# Mutating a nanobody against a PqqD family protein

The target is a PqqD family protein from Eubacteriales.

Target sequence, possibly a single domain of the protein: MKYTKTISIDSLVRRAEYIDAADLNGEKVMMNLDKGRYFALNEVGSRIWDMMDRPLTVRDIVDAMTREYEIDEQSCAKEVLAFLGKMYDEELISVG

Starting nanobody, numbered sequentially along the chain: EVQLVESGGGLVQAGGSLRLSCVASGITLGSNTLAWYRQPPGNERDWVATILAFATMYADSVKGRFTVSRDNAKNTLYLQMNSLEPEDTATYYCWDEDYDIWGQGTLVTVSS

Here is the predicted structure of the unmutated complex.
Amino acid sequence: MKYTKTISIDSLVRRAEYIDAADLNGEKVMMNLDKGRYFALNEVGSRIWDMMDRPLTVRDIVDAMTREYEIDEQSCAKEVLAFLGKMYDEELISVG
Amino acid sequence: EVQLVESGGGLVQAGGSLRLSCVASGITLGSNTLAWYRQPPGNERDWVATILAFATMYADSVKGRFTVSRDNAKNTLYLQMNSLEPEDTATYYCWDEDYDIWGQGTLVTVSS
């Protein structure tokens, strides 16, 4: 079964507690010790991670990203949702 | 009409390197979520790596040895495999998660 919680543009997201991350030249590297996996966030992914220090909506993230980067809103929403979905599946973020 | 075709597999000695390619036709890979899986002989298909617009993800068993990347100009997904071990022996498959399409696989055999 491939059931997972769906994250939408209106979802409230935040970094999960107890995630160890190392900062390497503008990229963040983190490990999910329970699942035996690791992640490398590029510069943009690291910026999104920093935004989630406090709860905010996916829409808030997309709005910030379209102001900071040359990306259209539709492409940005797709890429942010895919990113956050993977982070949620790996228990790196929580959804309120 | 949409196809993913892996290549670059072969026989290599332990400690060696291989670079796998997965060329897409009929679609543009773009920023799609793409992954590599592998199926060791007589075993289930295991996840290896995923690439997204903002991140890469790896199984712990390949940490620091494998690197996933994409080249959109060539519409190709890559897996650079270094420090290969006999346990890396498997058929390697690429997967486009957005379209739910798999390649046919390329065999990697790592001898001791």
């Amino acid at each position: 079964m491939k059931y997972t919680k769906t994250i939408s543009i209106d979802s409230l997201v935040r970094r999960a507690e107890y995630i160890d991350a190392a900062d390497l030249n503008g990229e963040k590297v983190m490990m999910n010790l329970d699942k035996g996996r690791y992640f490398a966030l590029n510069e943009v992914g690291s910026r999104i991670w920093d935004m989630m220090d406090r709860p905010l909506t996916v829409r808030d993230i997309v709005d910030a990203m379209t102001r900071e980067y040359e990306i259209d809103e539709q492409s940005c929403a797709k890429e942010v949702l895919a990113f956050l979905g993977k982070m949620y599946d790996e228990e790196l973020i929580s959804v309120g | 009409e949409v196809q993913l075709v892996e290549s670059g597999g072969g026989l290599v000695q332990a400690g060696g390197s291989l670079r796998l390619s997965c060329v897409a036709s009929g679609i543009t890979l773009g920023s799609n979520t793409l992954a590599w899986y592998r199926q060791p002989p007589g075993n289930e298909r295991d996840w290896v790596a995923t690439i997204l617009a903002f991140a890469t993800m790896y199984a712990d068993s390949v940490k620091g040895r494998f690197t996933v990347s994409r080249d959109n100009a060539k519409n190709t997904l890559y897996l650079q495999m270094n420090s290969l071990e006999p346990e890396d022996t498997a058929t390697y498959y690429c997967w486009d998660e957005d379209y739910d399409i798999w390649g046919q696989g390329t065999l990697v055999t790592v001898s001791s």

All structures and binding changes here are computed, not measured, and reflect how a model rates each variant's predicted interface.

## 1. Ser31Ile + Leu52Asp

This mutant scores far below the starting nanobody, which remains the running best. In CDR1, Ile31 touches target Ile71 and Glu79 but cannot keep serine's hydrogen bond to Glu79. In CDR2, Leu52 rests against Ala82 and Lys86 on a target helix, whereas Asp52 forms a salt bridge with Lys86. The new charge pair may be poor compensation for lost nonpolar contact, though either mutation could be responsible.

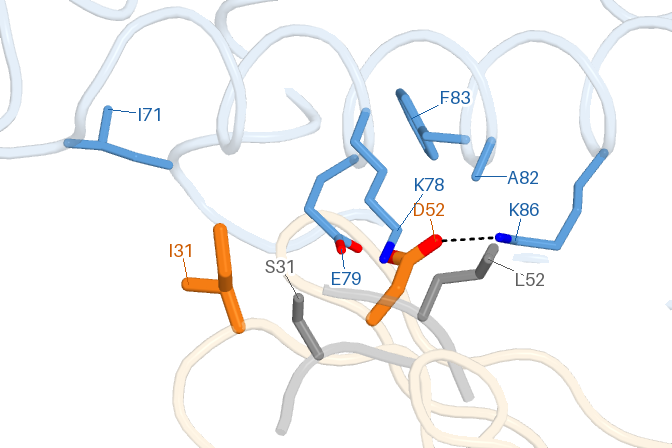
Ser31Ile and Leu52Asp near target Ile71, Glu79, Ala82 and Lys86, with old side chains in gray, new ones in orange and target residues in blue. These views use one predicted model apiece and draw its polar contacts as dashes; the text counts only contacts that most of the models share.

## 2. Leu29Phe + Tyr58Lys

The pair gives a predicted gain and becomes the running best. CDR1 position 29 has no steady target contact with either side chain. In CDR2, Lys58 keeps the backbone hydrogen bond to Tyr38 on a target strand but gives up tyrosine's packing against it. These contacts do not explain the gain, and neither mutation can be credited alone.

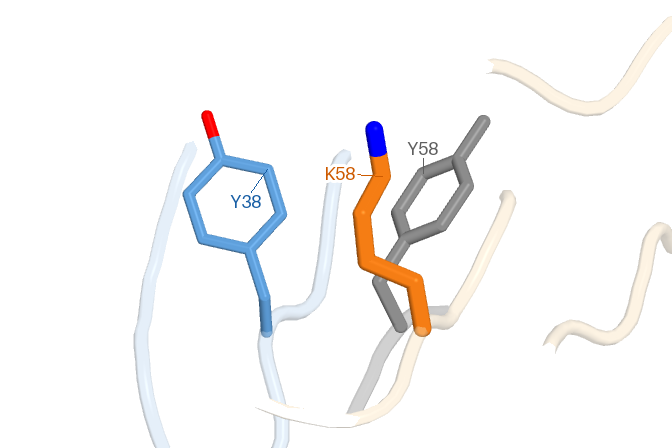
Tyr58Lys beside target Tyr38.

## 3. Ala53Pro

Ala53Pro is predicted to boost binding and is carried forward. In CDR2, Ala53 touches target Glu79 and makes a backbone hydrogen bond to Asn42. Proline loses that bond but adds contact with target Ala82. Elsewhere, nanobody Asn32 and Asp98 let go of target Lys78, and Leu52 leaves Ala82. Proline's ring restricts the backbone, so it may hold the loop in a shape that outweighs these losses.

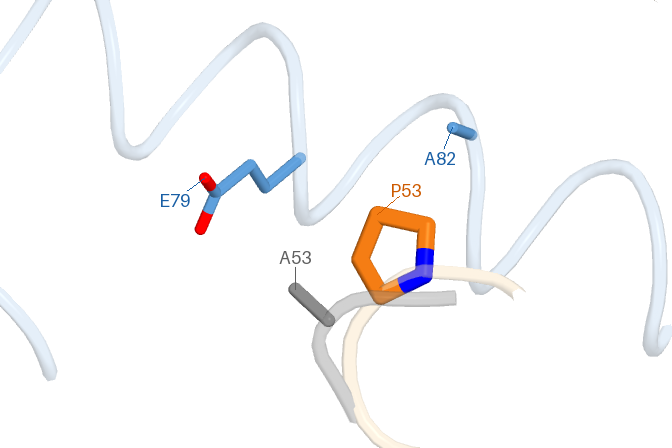
Ala53Pro beside target Glu79 and Ala82.

## 4. Pro53Val + Phe54Gly

By the model, this mutant is far less likely to bind than the running best. Phe54, in CDR2, fills a largely hydrophobic pocket between target helices, lined by Val44, Gly45, Ile48, Glu79, Val80 and Phe83. Glycine keeps the backbone bond to target Asn42 but leaves the pocket empty, a likely cause of the loss. Val53 also loses proline's contact with target Ala82.

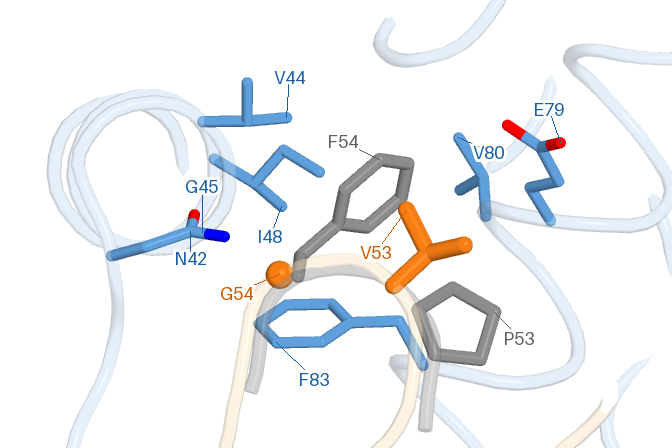
Pro53Val and Phe54Gly among target Asn42, Val44, Ile48, Glu79 and Phe83.

## 5. Pro53His + Glu97Trp

The result is a large predicted loss. The mutations remove the proline beside target Glu79 and Ala82, and the CDR3 glutamate that forms a salt bridge with target Lys86. The model cannot place this mutant reliably, so there are no new contacts to interpret.

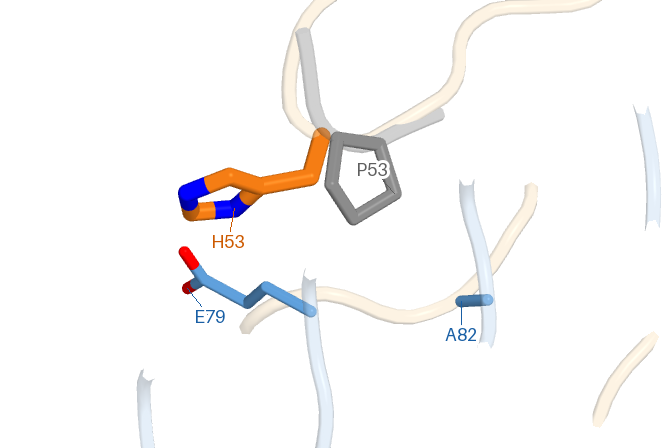
Pro53His laid onto the earlier design's pose, beside target Glu79 and Ala82.

## 6. Pro53Met + Phe54Tyr

This pair scores below the running best. Tyr54 retains most of the pocket contacts and adds a hydrogen bond to target Glu79. Met53 regains the backbone bond to target Asn42 but loses Ala82, and the nanobody's links to target Lys78 return. Extra polar contacts evidently need not help: burying a hydroxyl or loosening the loop may cost more than they supply.

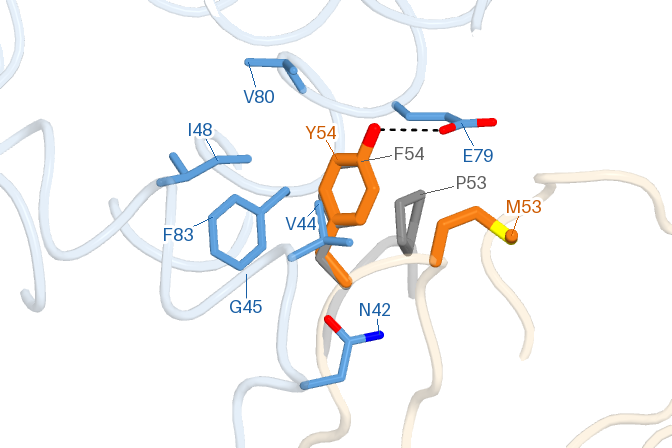
Pro53Met and Phe54Tyr among target Asn42, Val44, Glu79 and Phe83.

## 7. Leu52Trp

Predicted binding is essentially unchanged, and the running best stays. Leu52 touches target Lys86, while the larger Trp52 also reaches Phe83 and hydrogen-bonds to its backbone. Nanobody Thr33 gains contact with Lys86, but Ser31, Ala55 and Met57 lose some packing, and Glu97 ends up near the like-charged target Asp89. The effects appear to cancel.

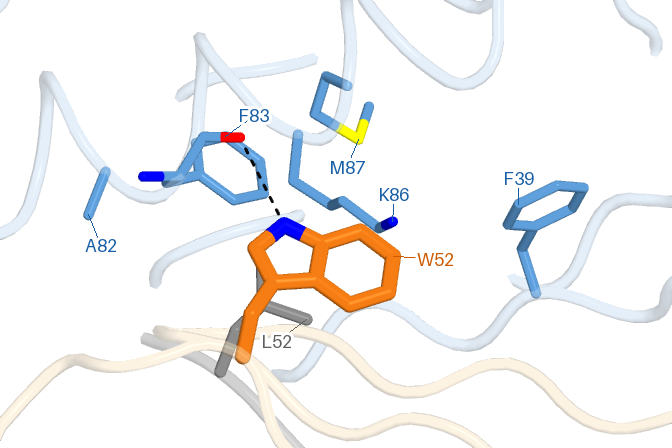
Leu52Trp beside target Phe83 and Lys86.

## 8. Pro53Tyr + Phe54Ile

These mutations are predicted to diminish binding sharply. Ile54 still touches target Val44, Glu79 and Phe83, but loses Gly45, Ile48, Val80 and the backbone bond to Asn42. Tyr53 makes backbone hydrogen bonds to target Asn42 and Glu79, and the nanobody shifts on the target. A short, branched side chain may fill the pocket poorly, although the bulky tyrosine could also disturb the fit.

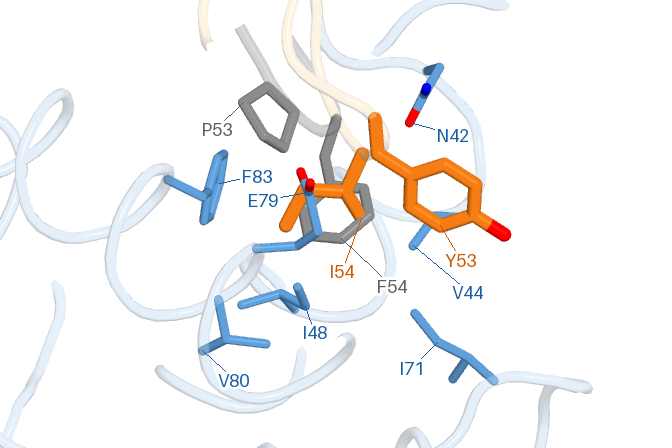
Pro53Tyr and Phe54Ile among target Asn42, Val44, Ile48, Glu79 and Phe83.

## 9. Phe54Met

Phe54Met scores below the running best. Methionine keeps the backbone bond to target Asn42 and reaches all of phenylalanine's pocket partners except Gly45, while neighboring Pro53 loses target Ala82. This single mutation suggests that hydrophobicity is not enough: a flat, rigid ring probably fits the pocket better than a flexible chain.

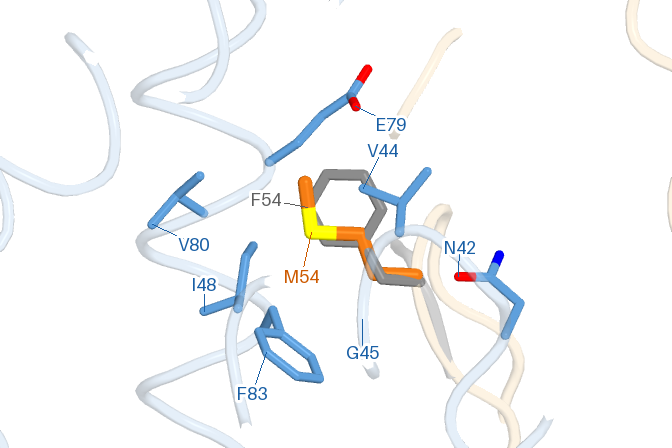
Phe54Met among target Val44, Gly45, Ile48, Val80 and Phe83.

## 10. Phe54Asn + Met57Val

The model finds this mutant much less likely to bind. Asn54 keeps its backbone bond but touches only Val44 and Phe83 in the target pocket, where a small polar amide seems ill suited. Further along CDR2, Val57 keeps methionine's contacts with target Phe39 and Lys86 and trades Glu90 for Arg37. Its share of the loss is unknown.

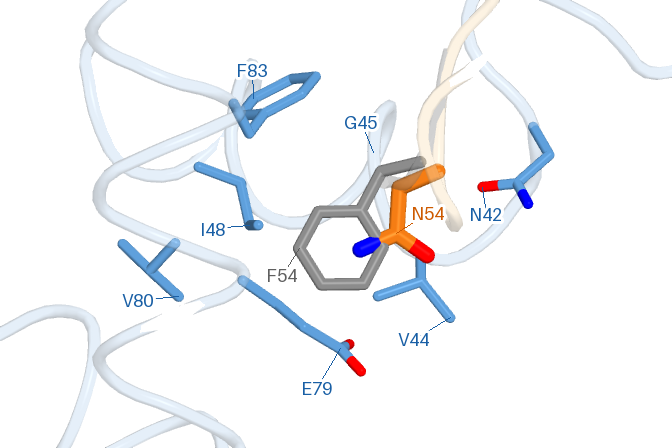
Phe54Asn among target Asn42, Val44, Ile48 and Phe83.

## 11. Ser31Val + Leu52Trp

This combination scores above the running best and replaces it. Where Ser31 touches only target Glu79, Val31 lies against Lys78, Glu79 and Ala82. Trp52 contacts target Phe39, Phe83 and Lys86 and hydrogen-bonds to the Phe83 backbone. Since Leu52Trp alone is neutral, valine makes the difference here, probably by covering more of the helix with nonpolar surface. Whether it would help without tryptophan is untested.

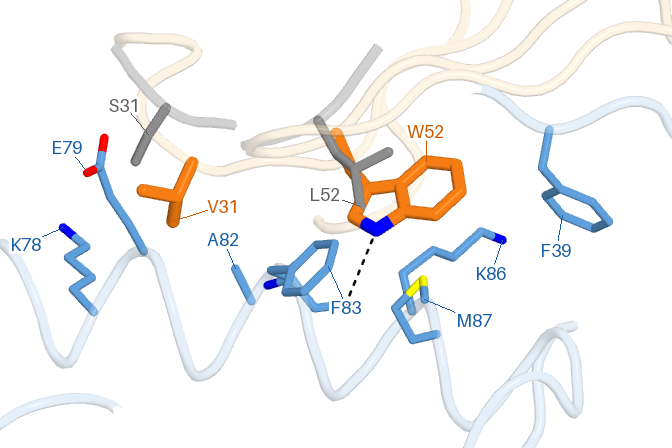
Ser31Val and Leu52Trp along target Phe39, Lys78, Glu79, Ala82, Phe83 and Lys86.

## 12. Thr33Ser

Thr33Ser scores about level with the running best and is not kept. In CDR1, threonine leans on target Lys86, which serine, a methyl group smaller, only grazes. That contact seems to contribute little.

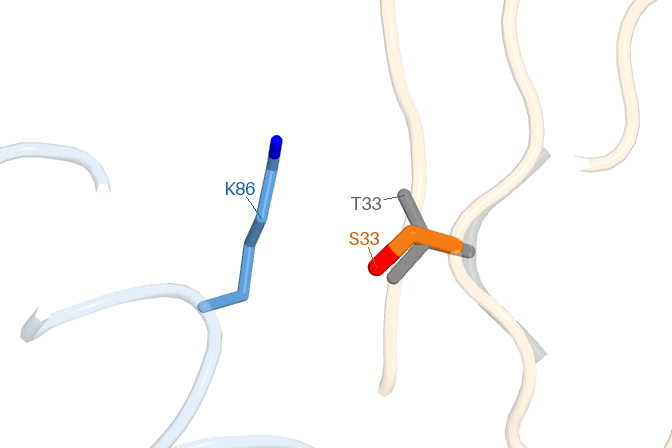
Thr33Ser beside target Lys86.

## 13. Val31Ser + Trp52Asp

A steep predicted loss follows. Ser31 hydrogen-bonds to target Glu79 but gives up Lys78 and Ala82. Asp52 forms a salt bridge with target Lys86 in place of tryptophan's aromatic packing and hydrogen bond. As in the first mutant, that charge pair accompanies a poor result, suggesting that this face of the helix prefers nonpolar cover.

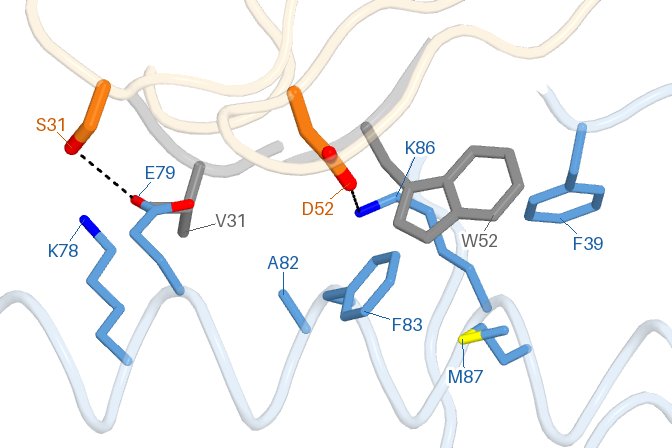
Val31Ser and Trp52Asp along target Phe39, Glu79, Ala82, Phe83 and Lys86.

## 14. Trp52Asp + Lys58Tyr

This mutant scores far below the running best. Tyr58 restores packing against target Tyr38, but Asp52 merely brushes target Phe83 and forms no salt bridge. Nanobody Val31 also loses target Lys78 and Ala82. Every mutant carrying Asp52 fares badly, making it the main suspect, though it never appears alone.

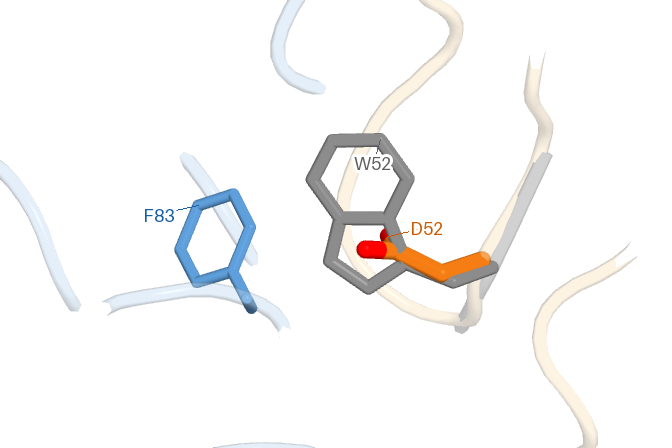
Trp52Asp beside target Phe83, with the old binder laid onto the new pose.

## 15. Pro53Asn + Thr56Ser

Predicted binding falls sharply. Asn53 exchanges proline's contact with target Ala82 for Phe83, and adds hydrogen bonds to Asn42 and Glu79. Nanobody Val31, Trp52 and Ala55 all lose some packing. Ser56, also in CDR2, preserves the backbone bond to target Ala40, so losing proline's hold on the loop is the likelier explanation.

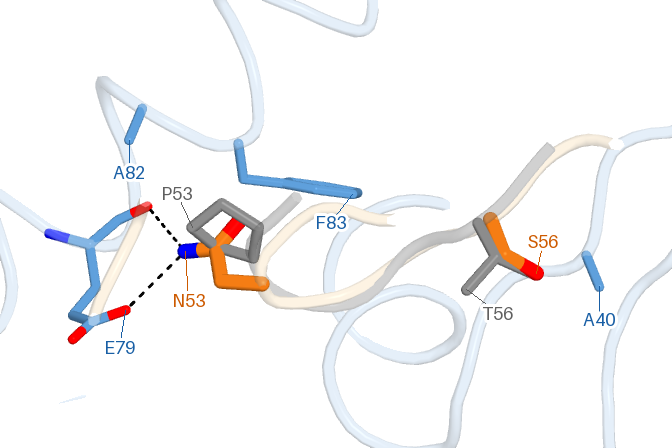
Pro53Asn and Thr56Ser near target Ala40, Glu79, Ala82 and Phe83.

## 16. Lys58Asp

Reversing this charge makes no appreciable predicted difference, and Lys58 stays. Both residues make the same backbone hydrogen bond to target Tyr38. Such a bond needs no particular side chain, which may explain the tolerance.

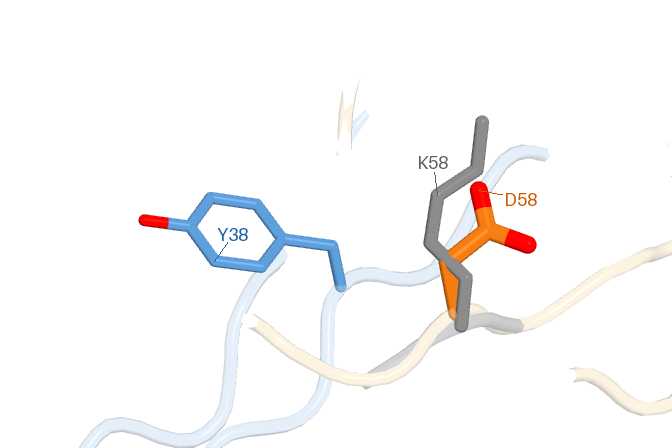
Lys58Asp beside target Tyr38.

## 17. Phe54Ser + Ala55Leu

By the model, the pair is far less likely to bind. Ser54 makes backbone hydrogen bonds to target Asn42 and Glu79 but vacates the pocket. Leu55 moves in, reaching target Val44, Ile48 and Glu79 as well as alanine's partner, Phe83. The nanobody shifts, and Val31 and Thr33 lose contacts with the target helix. Filling the pocket from the next position appears to disrupt the surrounding fit.

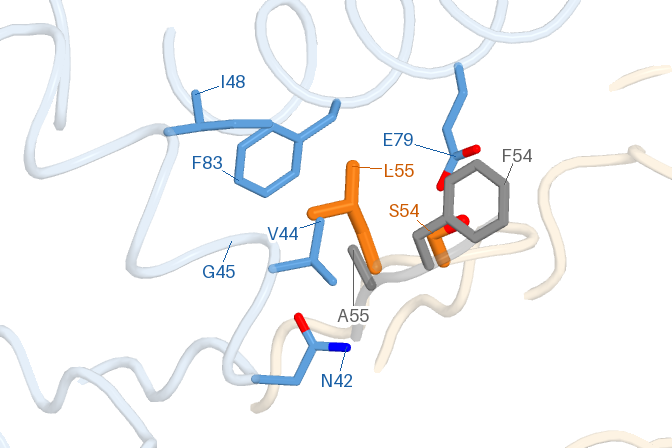
Phe54Ser and Ala55Leu among target Val44, Ile48, Glu79 and Phe83, with the old binder laid onto the new pose.

## 18. Trp52Tyr + Ala59Ser

These mutations bring a predicted loss and are not kept. Tyr52 still touches target Phe83 and Lys86 but loses Phe39 and the hydrogen bond to the Phe83 backbone. CDR2 position 59 only skims target Gly36 with either residue, so the smaller ring at 52 is the more plausible cause.

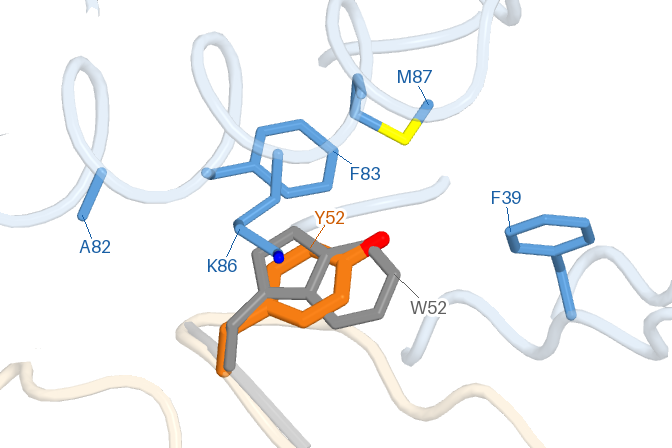
Trp52Tyr beside target Phe39, Phe83 and Lys86.

## What this target wants

The best design is mutant 11, which scores far above the start and carries Leu29Phe + Ser31Val + Leu52Trp + Ala53Pro + Tyr58Lys.

Final nanobody: EVQLVESGGGLVQAGGSLRLSCVASGITFGVNTLAWYRQPPGNERDWVATIWPFATMKADSVKGRFTVSRDNAKNTLYLQMNSLEPEDTATYYCWDEDYDIWGQGTLVTVSS

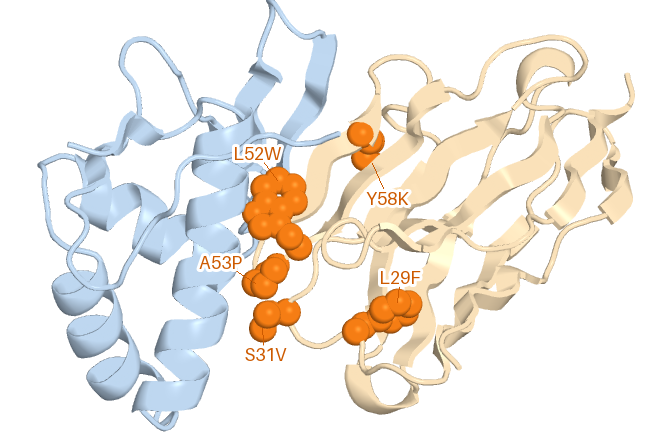
The final complex, with the target in pale blue, the nanobody in pale orange and the changed side chains as orange spheres.

The predictions favor an interface built on CDR2. They prefer phenylalanine at nanobody position 54, in the pocket around target Val44, Ile48 and Phe83, and proline at 53, against target Ala82. Valine at 31 and tryptophan at 52 together cover the target helix from Lys78 to Lys86.

Nanobody positions 54, 56 and 58 make backbone bonds to target Asn42, Ala40 and Tyr38, and Glu97 keeps its salt bridge with target Lys86. There is some freedom at 58, which accepts either charge, and at 33, which accepts serine.

The predictions argue against replacing Phe54 or Pro53, placing aspartate at 52, or trading close nonpolar packing for extra hydrogen bonds and salt bridges.